# Mutations in a minibinder against a putative pre-16S rRNA nuclease

The site on this bacterial putative pre-16S rRNA nuclease poses a mixed chemical problem. Its helices present aliphatic side chains among charged and amide groups, with strand and loop residues alongside, so a binder must cover nonpolar surface while accommodating polar neighbors. All structures and binding effects described here were computational predictions, not measurements.

Target sequence: MQRILALDFGEKRIGVAVSDPLNIIAQSVGTIERKGIKNDLKKIQDLAQEYNACRLVVGLPLNMDGTEGKSANLVIAFVNEIKKEIQIEVEMIDERLTTAQGERILLEADVSRKKRRKNLDKIAAQLILQNYLDLHVQKDRT

Starting binder, 74 residues: QLTRESVERMIKANFKKYKGEDLKQGQKIIDMVKSLEEFSAENVIVILIMQAIKLKKLRKPIKKVLKQVVEASQ

Predicted structure:
């Protein structure tokens, strides 16, 4: 099966996750250090080719009231550049609930604030991708 | 030290008192960990978080495993 990549855009880094070959489990790939649009697009294209990805899932950082703030508008602009330069299906998904739920679970598990921040920074793209897989892929298998 | 086997033991220990379908859910989580292409603490943590969100009845034992994994991954 072709895989699915997920991107979590930050100011300095882009978090990356990839589905397993059966599109069931989100797995960490790592991060892209942002060095400008041309560099960032090249790195994304290389990863999509490496994993034979058929779809990019991009987290959309909406304000908590559901409006598009500065961060969301920057992501939308970047996605438009992806669509111009890379032949791949792109889907943006609202990341507000998944990231907040992830932090709440860690807090309820009595994980320290320092460890919560460290882990959430590493896994944001995976959380986005796993939520996408659970909603759009695994539903069709039963 | 974290391995697929040590995570399996953590899950079994925290699900020990459960029966029937609840115990089967513990085994499904073990199977997900065993099916990872690459074993890492991050990949296990995401599995546990997402299962804790989905399986409200079993959130307590899953959160206990989650804390153990986070602490062992230091």
């Amino acid at each position: 099966m072709q895989r699915i990549l997920a991107l979590d855009f930050g100011e300095k880094r882009i978090g990356v996750a990839v589905s397993d070959p059966l599109n069931i489990i989100a797995q960490s790939v790592g991060t892209i250090e942002r060095k400008g649009i041309k560099n960032d697009l090249k790195k994304i294209q290389d990863l999509a080719q490496e994993y034979n990805a058929c779809r990019l899932v991009v987290g959309l950082p909406l304000n908590m009231d559901g409006t598009e703030g500065k961060s969301a508008n920057l992501v939308i602009a970047f996605v438009n550049e992806i669509k111009k330069e890379i032949q791949i299906e792109v889907e943006m998904i609202d990341e507000r609930l998944t990231t907040a739920q992830g932090e709440r679970i860690l807090l309820e598990a009595d994980v320290s604030r320092k460890k919560r921040r460290k882990n959430l920074d590493k896994i944001a793209a995976q959380l986005i991708l796993q939520n996408y897989l659970d909603l759009h892929v695994q539903k069709d298998r039963t | 030290q974290l391995t697929r086997e040590s995570v399996e033991r953590m899950i079994k220990a925290n699900f020990k008192k459960y029966k029937g379908e609840d115990l089967k859910q513990g085994q499904k989580i073990i199977d997900m960990v065993k099916s990872l292409e690459e074993f890492s603490a991050e990949n296990v943590i995401v599995i546990l978080i997402m299962q804790a969100i989905k399986l409200k009845k079993l959130r307590k034992p899953i959160k206990k495993v989650l804390k153990q994994v986070v602490e062992a991954s230091q």

Each mutant was built on the best design so far, called the template, and compared with it. Mutations always refer to the binder.

## E37P and K54I

Together, E37P and K54I were computed to be neutral. Loop residue Glu37 had formed a salt bridge with target Arg3, packed against Pro21 and hydrogen-bonded to Gln27; proline only grazed Ile25 and Gln27. Position 54, in helix 3, had little contact either way. Binder Ile49 gained target Gly102, but the contacts did not explain why the polar losses were tolerated. The template was kept.

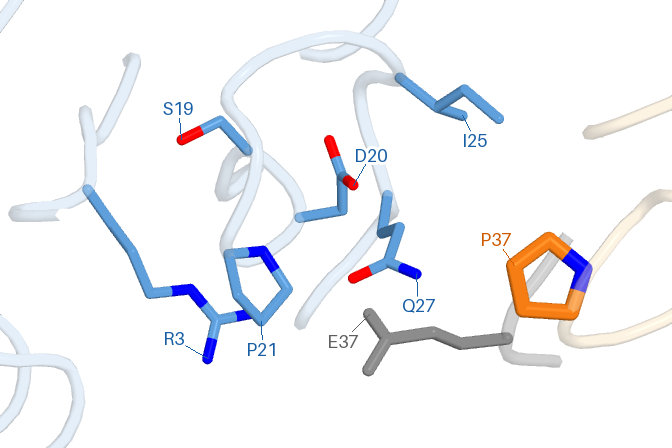
E37P near target Arg3, Pro21 and Gln27, with the old side chain gray, the new one orange and target residues blue. Dashes in these pictures mark polar contacts in a single prediction; only those that persist from model to model count as bonds in the text.

## L66N

With L66N, the modelled interface deteriorated sharply. Leu66 in helix 4 had packed against target Leu106 and Ala109, whereas asparagine only brushed Ile105 and Leu106. A polar amide was probably a poor cover for this aliphatic patch.

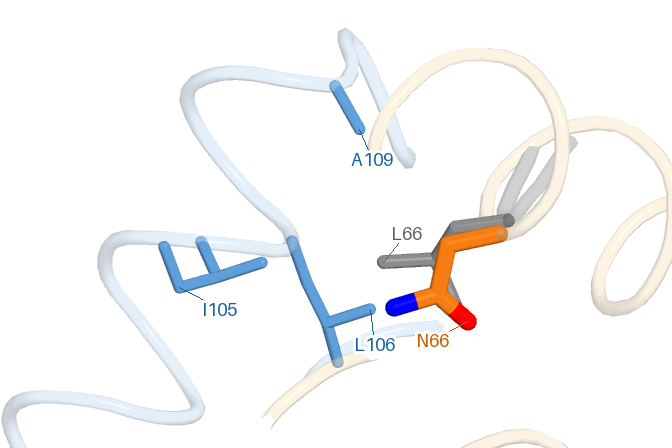
L66N beside target Ile105, Leu106 and Ala109.

## E42L

E42L left the modelled interface essentially unchanged and was not adopted. Leucine preserved the packing of this helix 3 position against target Lys122 and Ile123 but gave up the salt bridge to Lys122, suggesting that the charge was dispensable.

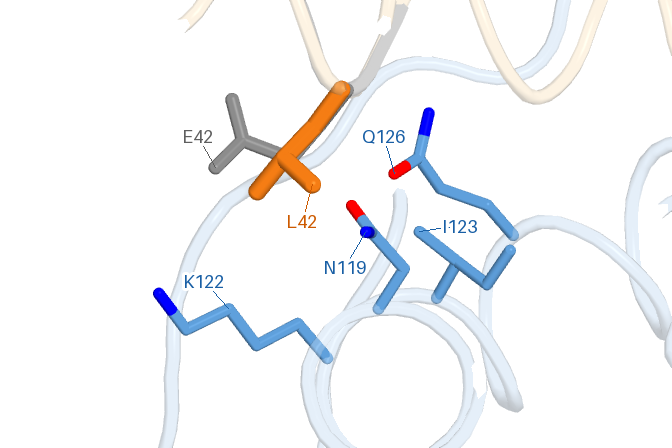
E42L beside target Lys122 and Ile123.

## I49Y and K67H

The combination of I49Y and K67H was computed to be strongly unfavorable. In helix 3, Ile49 had contacted target Ile105 and Leu106; tyrosine retained only Ile105. In helix 4, histidine lost the Lys67 salt bridge to target Asp110. Binder Met50, Ala52 and Arg59 also lost packing, perhaps displaced by the bulky ring, although the two mutations were not separated.

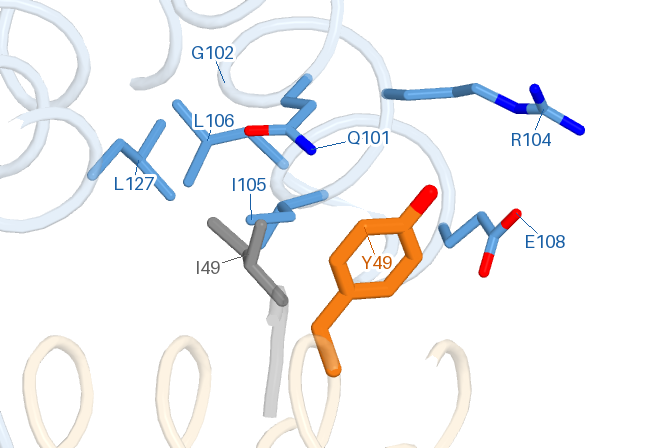
I49Y among target Gly102, Ile105 and Leu106.

## I49L and K54I

The modelled interface deteriorated when I49L was paired with K54I. Yet Leu49 added target Gly102 and Leu127 to its partners, and Ile54 reached target Asp134, so lost contacts were not the explanation. K54I had appeared earlier in a neutral pair, which cast suspicion on the changed shape at position 49 without establishing it as the cause.

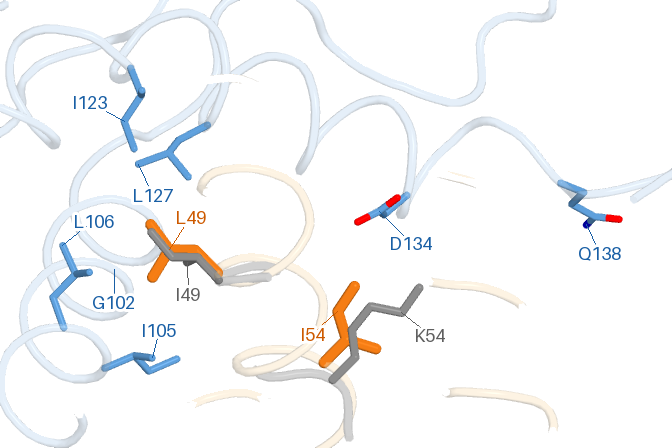
I49L and K54I with target Ile105, Leu106, Leu127 and Asp134.

## E42I

E42I proved strongly unfavorable in the computation. Like leucine, isoleucine packed against target Lys122 and Ile123 without a salt bridge, so charge loss alone could not account for the result. Binder Val46 also lost contact with target Leu127. Branching next to the backbone may have disturbed how helix 3 sat on the target.

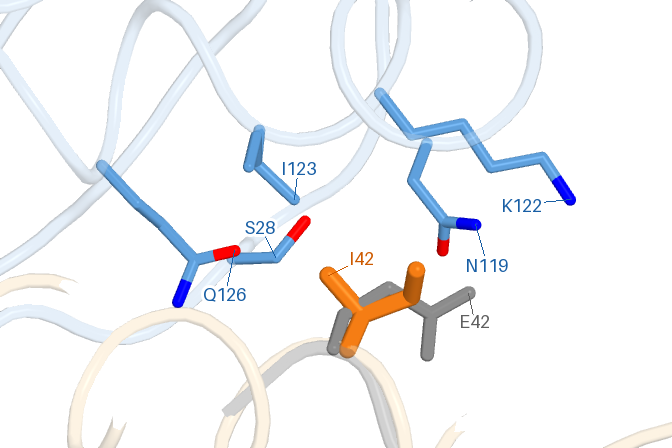
E42I near target Lys122, Ile123 and Gln126.

## G26A and E71K

G26A with E71K was computed to be unfavorable. Position 26, in helix 2, made no stable target contact before or after. Glu71 in helix 4 had grazed target Lys115, and lysine lost that contact. Charge repulsion or altered binder packing was possible, but the contacts offered little evidence.

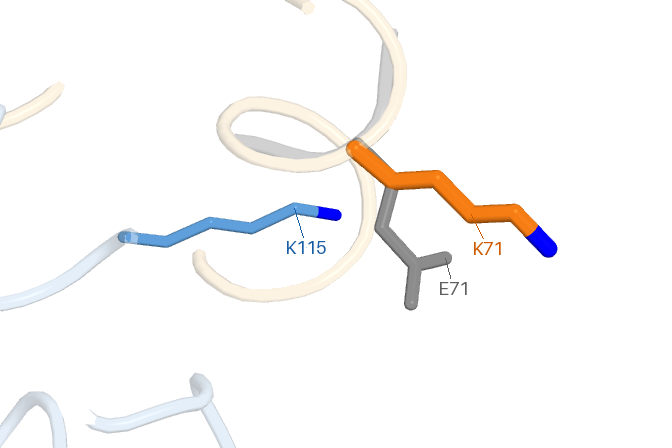
E71K and target Lys115.

## V46T

V46T improved the modelled interface and was carried into the template. Val46 in helix 3 had packed against target Ile123, Gln126 and Leu127. Threonine, similar in size, kept only Gln126 but hydrogen-bonded to it. Pairing a hydroxyl with this amide apparently outweighed the lost nonpolar contacts.

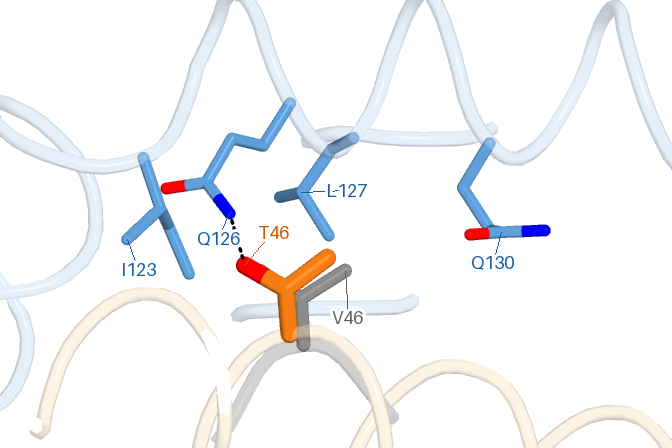
V46T among target Ile123, Gln126 and Leu127.

## M50F and K63T

Adding M50F and K63T was computed to be favorable, and both entered the template. Phe50 in helix 3 met the same target residues as methionine, Leu127, Gln130 and Asn131, possibly covering them better with its rigid ring. Thr63 in helix 4 kept target Ala109 but surrendered the lysine's salt bridge to Glu108, which binder Arg59 took over. Binder Ile49 and Leu66 regained packing on target Ile105 and Ala109, respectively. Neither mutation could be credited alone.

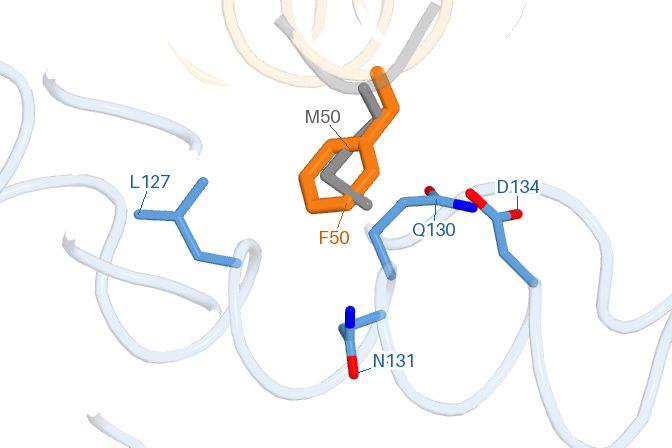
M50F beside target Leu127, Gln130 and Asn131.

## A52S

A52S had no appreciable computed effect, so alanine stayed. Both residues packed against target Ile105 from helix 3, and the added hydroxyl found no hydrogen-bond partner on the target.

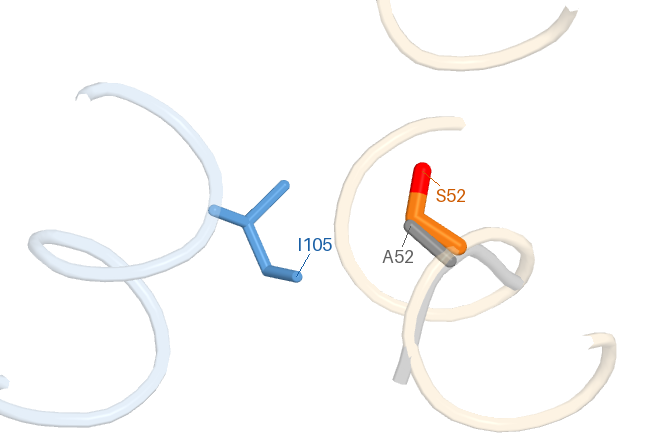
A52S beside target Ile105.

## N43L and F50W

A large deterioration of the modelled interface followed N43L with F50W. Asn43 in helix 3 had hydrogen-bonded to target Gln126 and the Ser28 backbone; leucine could do neither and merely packed against Gln27. Trp50 gained a hydrogen bond to target Asp134 but left Leu127. Binder Met32 and Leu36 lost packing on target Ile25 and Gln27, and binder Glu37 lost its salt bridge. Either mutation might have loosened this side of the interface.

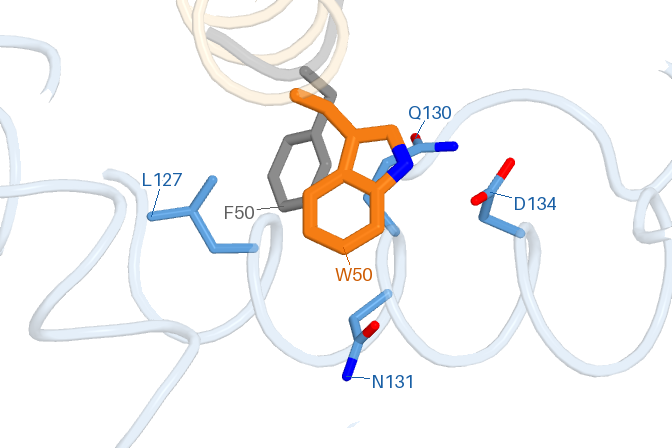
F50W near target Leu127, Gln130, Asn131 and Asp134.

## R59S

The computed effect of R59S was negligible, and the template stood. Arg59 in helix 4 had packed against target Ile105 and formed a salt bridge with Glu108. Serine hydrogen-bonded to Glu108 instead, and binder Thr63 gained packing there, which may have compensated.

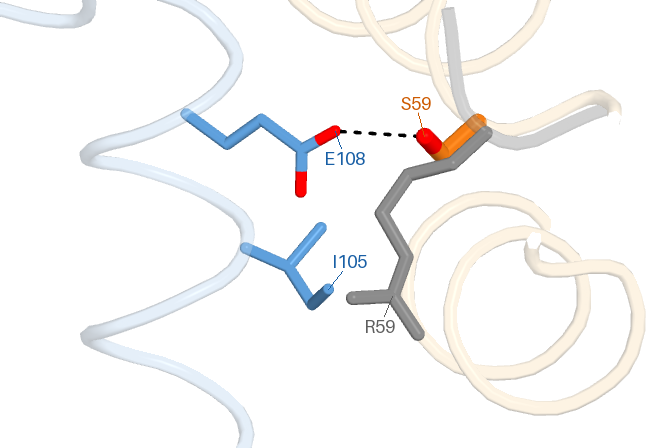
R59S with target Ile105 and Glu108.

## N43H

N43H was computed to be unfavorable. Histidine retained the packing on target Gln27 and the hydrogen bond to the Ser28 backbone, but not the bond to Gln126. The compact asparagine amide seemed better suited to linking the target's strand and helix.

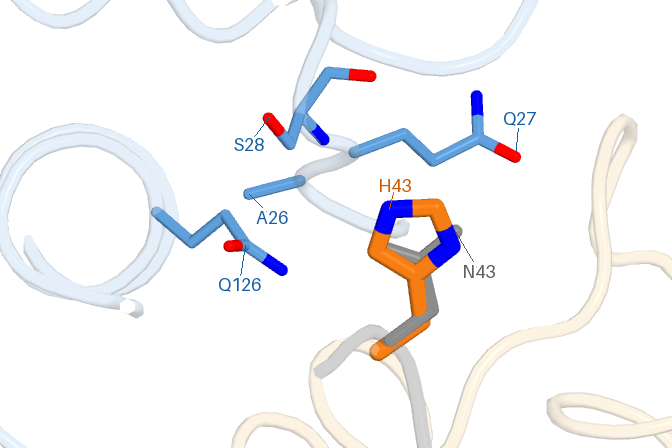
N43H among target Gln27, Ser28 and Gln126.

## R59K and K67F

The modelled interface neither improved nor deteriorated with R59K and K67F, and neither was retained. Lys59 kept the salt bridge to target Glu108 but lost Ile105. Phe67 exchanged the salt bridge to target Asp110 for packing on Ala109, while still touching Asp110. Nonpolar contact may have offset the missing charge pair.

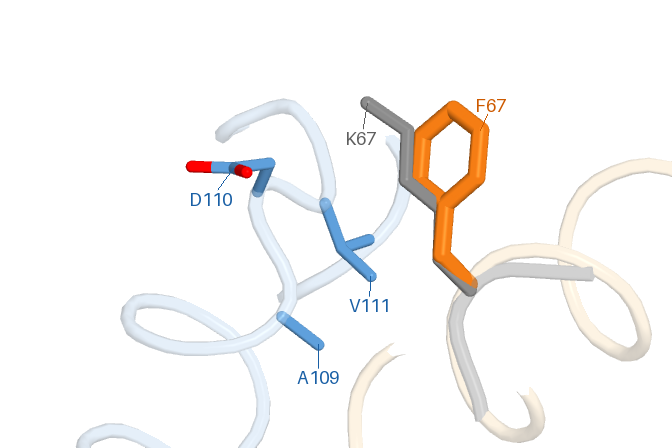
K67F near target Ala109, Asp110 and Val111.

## I53A

I53A was computed to make little difference and was not adopted. Alanine still reached target Gln101 and Ile105 from helix 3, although binder Lys54 lost contact with target Asp134. The extra bulk of isoleucine apparently contributed little.

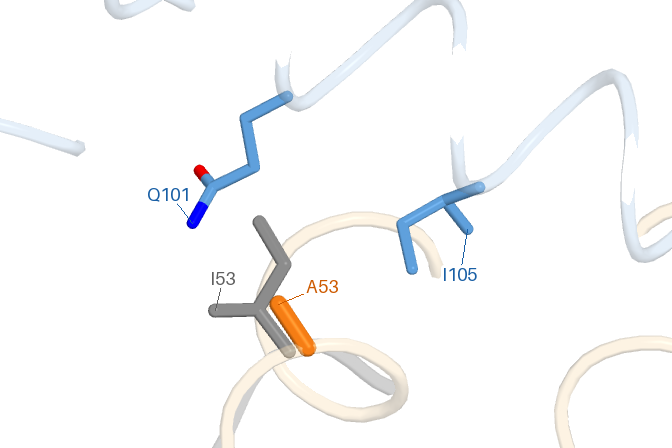
I53A beside target Gln101 and Ile105.

## E37P and N43E

Combining E37P with N43E made the modelled interface deteriorate severely. Proline again removed the bonds to target Arg3 and Gln27. Glu43, unable to donate side-chain hydrogen bonds, only skimmed target Ala26, Gln27, Ser28 and Gln126. Binder Thr46 also lost its hydrogen bond, and binder Met32 and Leu36 their packing. Because E37P had been tolerated in another pair on an earlier template, N43E was the likelier cause.

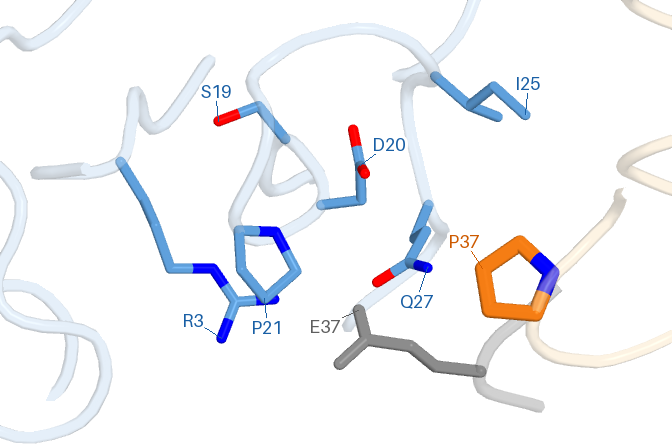
E37P near target Arg3, Ile25 and Gln27.

## What the predictions favored at this site

The best design carried V46T, M50F and K63T. Its interface was predicted with confidence and was computed to be far more favorable than the starting one.

Final binder: QLTRESVERMIKANFKKYKGEDLKQGQKIIDMVKSLEEFSAENVITILIFQAIKLKKLRKPITKVLKQVVEASQ

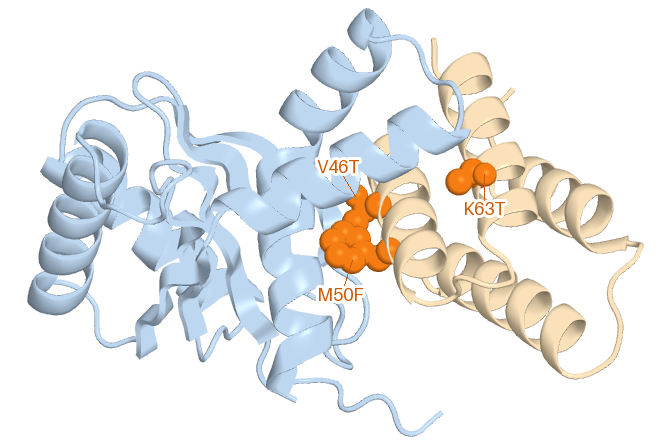
The final complex, with the target pale blue, the binder pale orange and side chains that differ from the start as orange spheres.

The predictions favored a polar pair on binder helix 3: Asn43 linking the target's Ser28 backbone to Gln126, and Thr46 offering Gln126 a hydroxyl. They also favored nonpolar cover, with binder Ile49 on target Ile105 and Leu106, and binder Leu66 on target Leu106 and Ala109. Phe50 over target Leu127 was favorable together with Thr63 on target Ala109.

Salt bridges from binder positions 37, 42, 59 and 67 appeared replaceable in at least one context, and positions 52 and 53 accepted small side chains. The clearest changes to avoid were asparagine at 66, isoleucine at 42 and histidine at 43. On the weaker evidence of double mutants, the predictions also discouraged leucine or glutamate at 43, tyrosine or leucine at 49, tryptophan at 50, and G26A with E71K.